Biochemist: The target is an archaeal DUF473 domain-containing protein: MRYVVLSGISQQVLKSLETNKVKTIEIRSPHNFLSALETNVGDVIFLTSTSLEDVRPGTTGIIAKINEKQISMHRMVQRTEDFYEEAEVQMARLQLQMKGHARVRRAECCAIGEATVVDADEMKFFEGR

The starting minibinder is: MTYYEKLMELVYKYDVDYDQEDNKIILEFEYEKDGKKPYKYYEIEAYEGTDKNLYKEAYDFLYEVFILN

Computed backbone of the complex, before any changes:
Amino acid sequence: MRYVVLSGISQQVLKSLETNKVKTIEIRSPHNFLSALETNVGDVIFLTSTSLEDVRPGTTGIIAKINEKQISMHRMVQRTEDFYEEAEVQMARLQLQMKGHARVRRAECCAIGEATVVDADEMKFFEGR
Amino acid sequence: MTYYEKLMELVYKYDVDYDQEDNKIILEFEYEKDGKKPYKYYEIEAYEGTDKNLYKEAYDFLYEVFILN
């Protein structure tokens, strides 16, 4: 089954999602943000601690349903007598519900600016402790 | 306490200029740092989703600036 991928997710976040079944994550990295932008509430997505460039057949991860999605823009300005700084950051915030584990069968190479997608098989019994 | 109430406590305590529209919160303030009074402007706007998470985000921002720093 095809899933949008969030890669490089910390092991601590993945374990918390697995244990608590529901977790909200904040997405700031550009590649994960582009992937999150292409998702909808109700979608099931694949999350892995493996970095994007290392995702390949056999990579394991968690599949989770998106319960809530927020796309926001944060704009910050700071000025003093000596300088002016401005930053603008877009962020995705996802509330996720644990659905199970999956293993990548085929990773799809994506162009810059596109969501990362994998073809993965859902695992009924967790392997890879 | 709701995050709106938590946010308002910091807004009043630190004399923050607060403005809100439907899905947007704006905070403006001066604070003291290293003998200077830098001015900060912070804006958060939701393009998709609900505005209830905005109070938490604004609260966390002020908490980081005034309490953790």

Structural biologist: All the structures and outcomes here are computed predictions, not laboratory measurements.

Biochemist: What happens when the binder changes isoleucine 44 to serine and alanine 46 to leucine?

Structural biologist: The variant ranks better and becomes the current lead. Both positions lie on the binder's third strand, which pairs with a target strand. Ser44 keeps contact with target His74 but loses Ser72. Leu46 rests against target Gln70, whereas alanine hardly reaches the target. That reach may help, though neither mutation is tested alone.

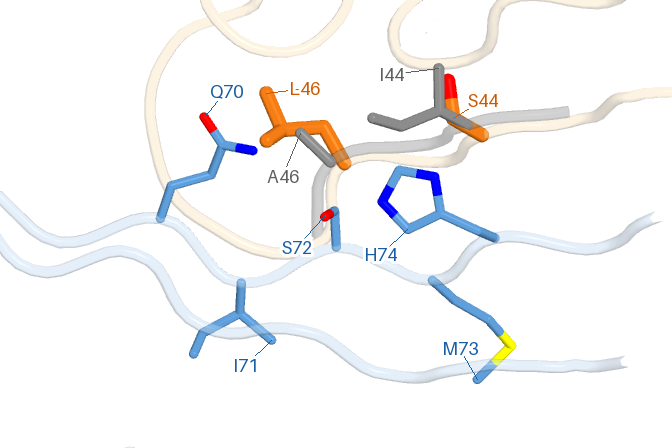
Isoleucine 44 to serine and alanine 46 to leucine, with old side chains gray, new ones orange and target Gln70 through His74 blue. The close-ups each come from a single predicted structure, whose polar contacts are dashed; only those that persist from model to model count as bonds in the text.

Biochemist: And glutamate 48 to isoleucine?

Structural biologist: Predicted binding is sharply reduced. On the same strand, Glu48 touches target Lys69 and Ile71 and forms a salt bridge with the lysine. Isoleucine cannot pair charges, which may explain why no reliable complex emerges.

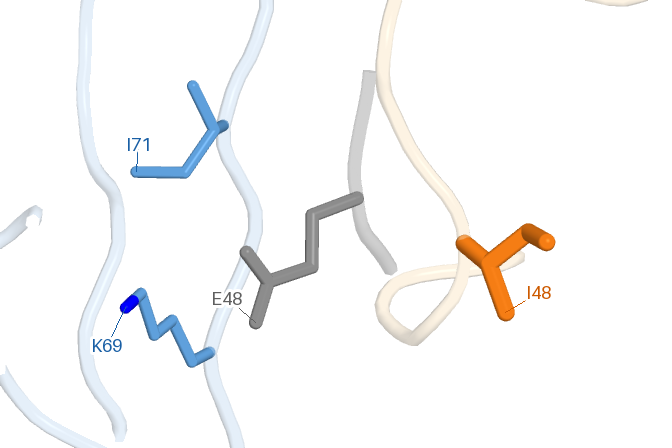
Glutamate 48 to isoleucine, overlaid on the lead's pose near target Lys69 and Ile71.

Biochemist: How about tyrosine 39 to alanine, tyrosine 42 to glutamine and asparagine 53 to aspartate?

Structural biologist: That ranks far worse, and the binder's placement is uncertain. In the lead, Tyr39 lies against target Arg79, while Tyr42 hydrogen-bonds to target His74 and touches Met76. Asn53, on the binder's second helix, contacts target Gln70 and Arg93. Losing aromatic surface could hurt, but so could the added charge.

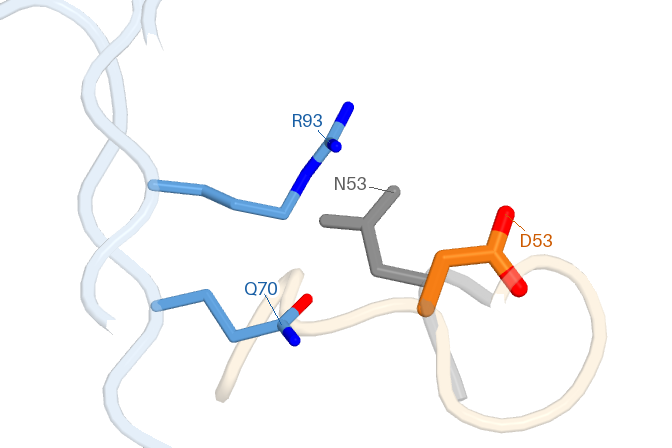
Asparagine 53 to aspartate, overlaid on the lead's pose near target Gln70 and Arg93.

Biochemist: Tyrosine 39 to glutamate with tyrosine 41 to lysine?

Structural biologist: This also ranks far worse, with no dependable pose. The tyrosines cover target Arg79 and Val77, respectively. A charged lysine may suit the nonpolar valine poorly, though the two effects are entangled.

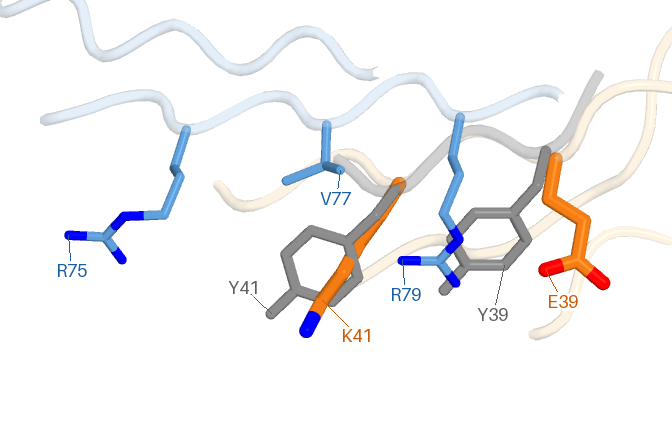
Tyrosine 39 to glutamate and tyrosine 41 to lysine, overlaid on the lead's pose near target Arg75, Val77 and Arg79.

Biochemist: What about glutamate 43 to aspartate and glutamate 57 to valine?

Structural biologist: Predicted binding falls steeply, leaving the new contacts unclear. The binder's Glu43 pairs with target Arg75, and its helical Glu57 hydrogen-bonds to target Gln70 and His74. Aspartate has less reach and valine's side chain cannot hydrogen-bond, so either could be responsible.

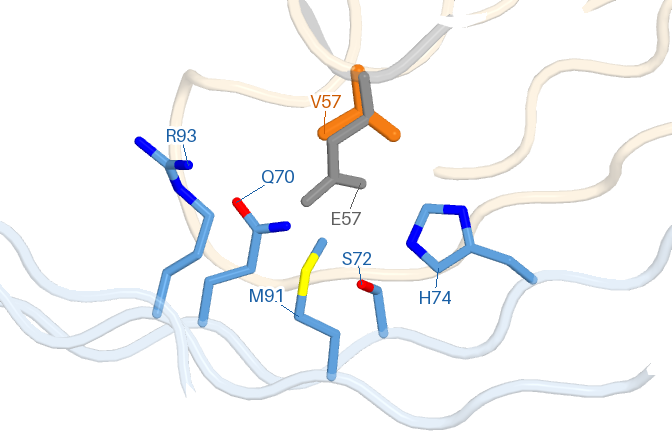
Glutamate 57 to valine, overlaid on the lead's pose near target Gln70, His74 and Met91.

Biochemist: Proline 38 to threonine, tyrosine 39 to glutamate and glutamate 48 to isoleucine?

Structural biologist: Together they rank far worse. Thr38 gains contact with target Gln78, but Glu39 keeps only the backbone bond to target Arg79. Ile48 holds target Ile71 and loses Lys69. That last mutation is damaging alone, so it may be explanation enough.

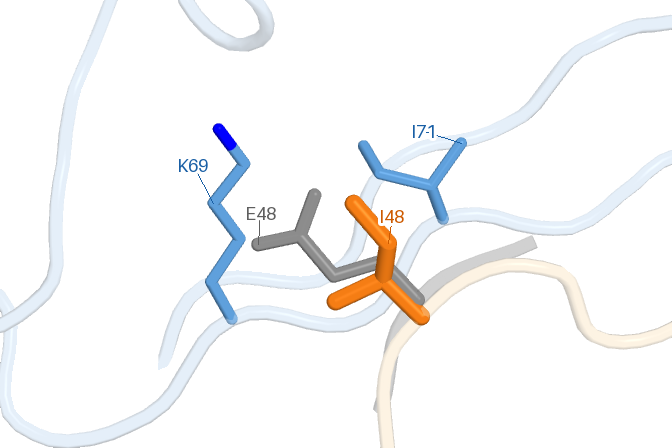
Glutamate 48 to isoleucine beside target Lys69 and Ile71.

Biochemist: And glutamate 43 to aspartate with serine 44 to glutamate?

Structural biologist: Expected binding is greatly reduced, and no convincing arrangement appears. Shortening residue 43 may strain its salt bridge to target Arg75, while residue 44 brings a charge where serine touches target His74. Their effects cannot be separated.

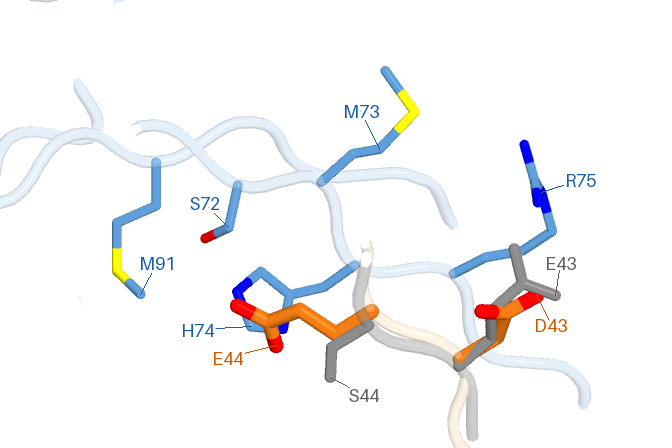
Glutamate 43 to aspartate and serine 44 to glutamate, overlaid on the lead's pose near target His74 and Arg75.

Biochemist: What do lysine 40 to arginine and glutamate 48 to aspartate do?

Structural biologist: The variant ranks worse. Arg40 preserves lysine's hydrogen bond and packing with target Gln78, but Asp48 loses target Lys69. This suggests that position 48 needs glutamate's length as well as its charge.

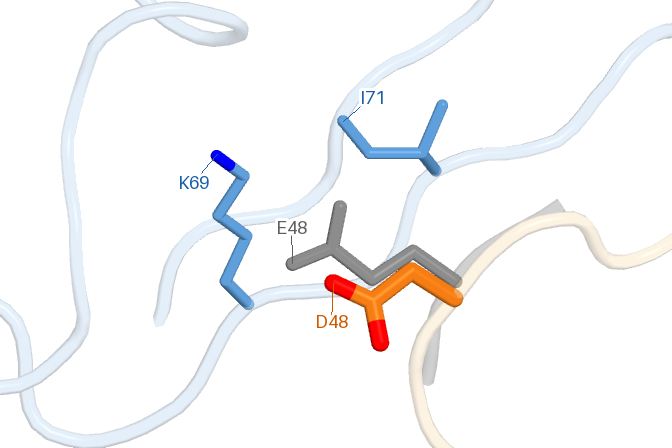
Glutamate 48 to aspartate beside target Lys69 and Ile71.

Biochemist: Tyrosine 42 to methionine plus glutamate 48 to isoleucine?

Structural biologist: It ranks far worse, without a trustworthy pose. Methionine lacks tyrosine's hydroxyl for bonding to target His74, and isoleucine lacks the charge for target Lys69. Since Ile48 is already costly, this says little about methionine.

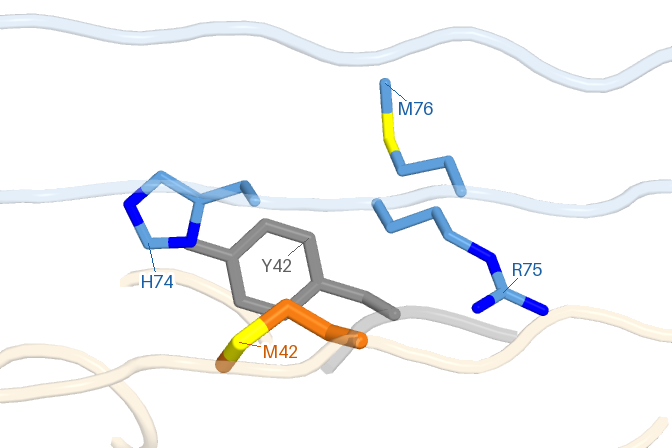
Tyrosine 42 to methionine near target His74, Arg75 and Met76.

Biochemist: What about proline 38 to threonine alone?

Structural biologist: Predicted binding is essentially unchanged, so the current lead stays. This loop proline only grazes target Arg79 and Thr80, while threonine settles against Gln78 and Thr80. Elsewhere, binder Glu57 loses target Met91. The extra loop contact brings no net benefit.

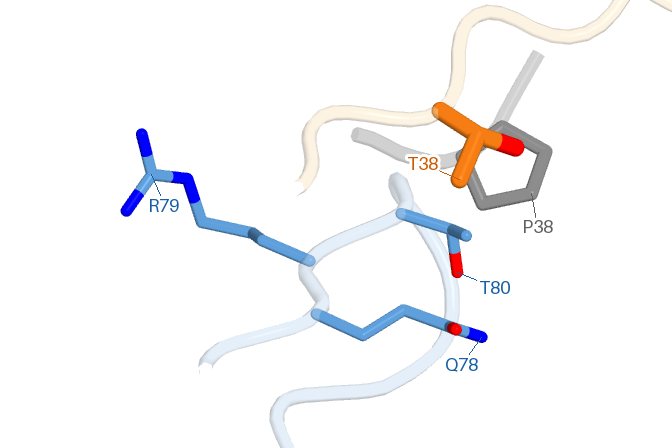
Proline 38 to threonine near target Gln78, Arg79 and Thr80.

Biochemist: Tyrosine 39 to glutamate, tyrosine 41 to leucine and serine 44 to isoleucine?

Structural biologist: Predicted binding is improved, making this the current lead. Glu39 forms a salt bridge with target Arg79, Leu41 keeps the contact with target Val77, and Ile44 regains target Ser72, although the binder's helix loses some hydrogen bonds. No single mutation can take the credit. Still, Glu39 is acceptable here, which casts suspicion on its earlier partner, Lys41.

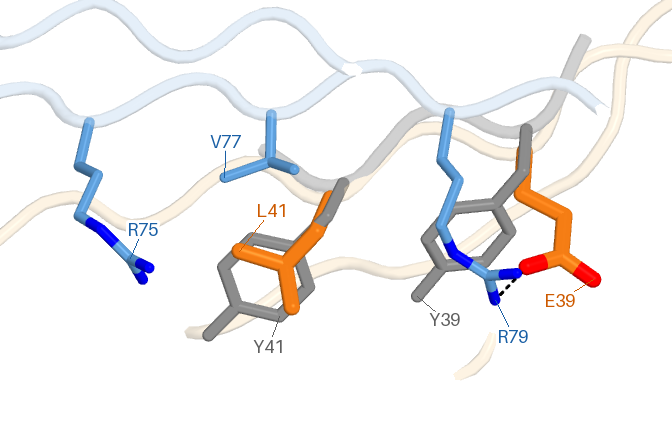
Tyrosine 39 to glutamate and tyrosine 41 to leucine near target Arg75, Val77 and Arg79.

Biochemist: How about leucine 41 to tyrosine, isoleucine 44 to glutamate and leucine 46 to glutamine?

Structural biologist: That ranks far worse and cannot be placed reliably. Tyr41 appears in earlier leads, so the likelier cause is putting polar groups where Ile44 meets target Ser72 and His74 and Leu46 meets target Gln70.

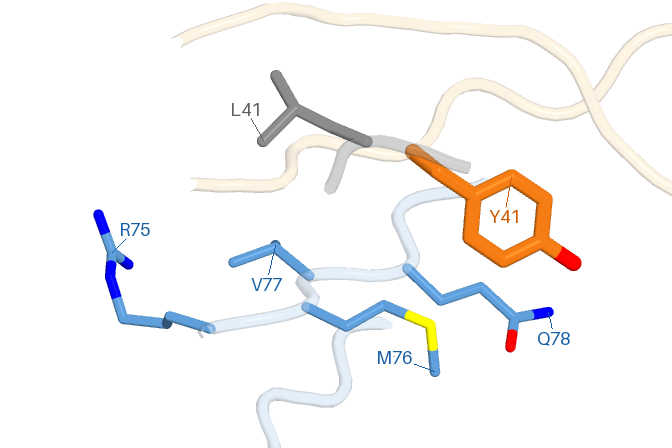
Leucine 41 to tyrosine near target Arg75 through Gln78.

Biochemist: Glutamate 48 to alanine with glutamate 57 to alanine?

Structural biologist: Modelled binding is much reduced, with no clear pose. In the current lead, these glutamates form salt bridges with target Lys69 and Arg93, respectively. Alanine can make neither, so the binder probably loses anchors on both strand and helix.

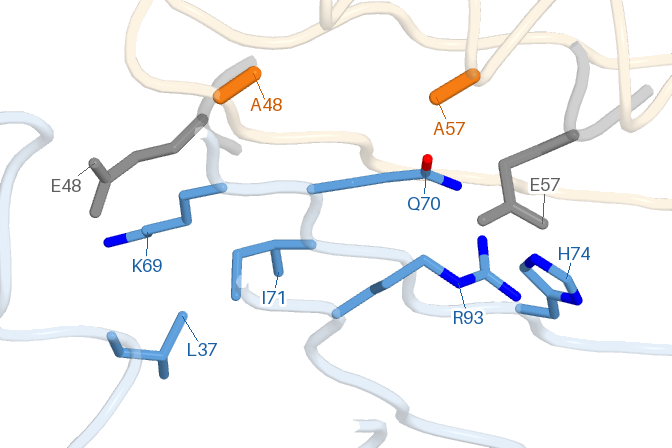
Glutamate 48 to alanine and glutamate 57 to alanine near target Lys69, Gln70, His74 and Arg93.

Biochemist: And lysine 40 to alanine?

Structural biologist: This ranks better and takes over as the current lead. Lysine lies against target Gln78, whereas alanine only brushes Val77 and Gln78. Binder Pro38 also loses its contact with that glutamine. The contacts do not explain the gain.

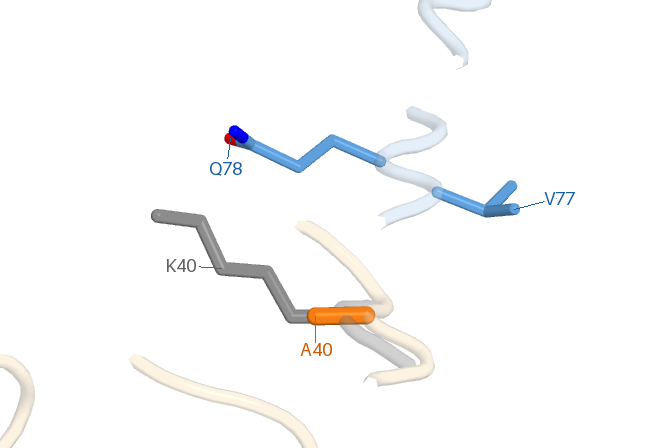
Lysine 40 to alanine beside target Val77 and Gln78.

Biochemist: Tyrosine 31 to glutamate?

Structural biologist: Predicted binding is reduced. Either residue hydrogen-bonds to target Gln78 from this binder loop, so the contacts leave the drop unexplained. The lost ring or the added charge might matter.

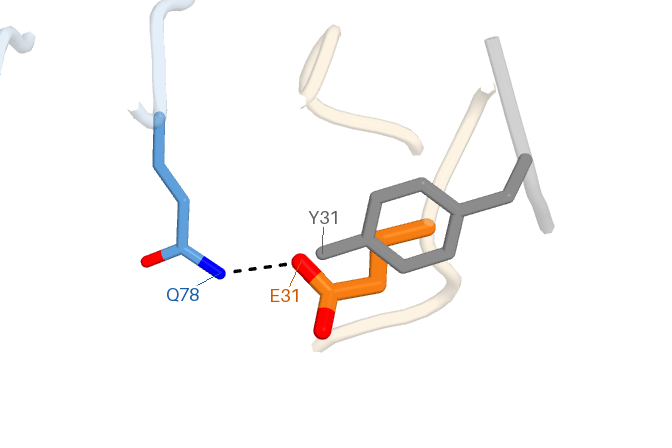
Tyrosine 31 to glutamate beside target Gln78.

Biochemist: What does glutamate 57 to alanine do by itself?

Structural biologist: It ranks worse. Glu57 hydrogen-bonds to target Gln70, touches His74 and pairs with Arg93, while alanine scarcely reaches His74. This polar patch appears to favor a long, acidic side chain.

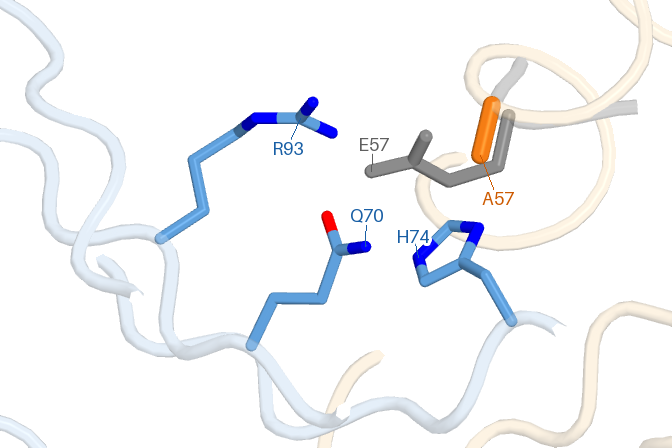
Glutamate 57 to alanine near target Gln70, His74 and Arg93.

Biochemist: Which design comes out best overall?

Structural biologist: The one carrying tyrosine 39 to glutamate, lysine 40 to alanine, tyrosine 41 to leucine and alanine 46 to leucine. It ranks far better than the start, and its interface is confidently predicted: MTYYEKLMELVYKYDVDYDQEDNKIILEFEYEKDGKKPEALYEIELYEGTDKNLYKEAYDFLYEVFILN

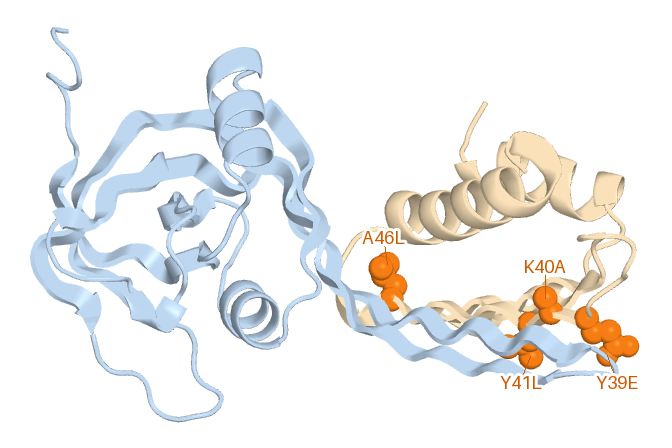
The final complex, with the target pale blue, the binder pale orange and side chains that differ from the start as orange spheres.

Biochemist: So what does this target want from a binder?

Structural biologist: The predictions favor a binder strand, residues 39 to 48, whose backbone pairs with the target from Arg79 to Ile71. The clearest side-chain preferences are glutamate at 48 for target Lys69, glutamate at 57 for target Gln70 and Arg93, and tyrosine over glutamate at 31. Alanine outranks lysine at 40.

Combined mutations give weaker support for hydrophobic residues at 41, 44 and 46, facing target Val77, His74 and Gln70, though serine is tolerated at 44. They also argue for keeping binder Tyr42 near target His74 and binder Glu43 near target Arg75. Glutamate fits at 39, but its salt bridge is absent from the final model.

The predictions disfavor shortening or neutralizing the binder's key glutamates and, more tentatively, placing charges at 41 or 44.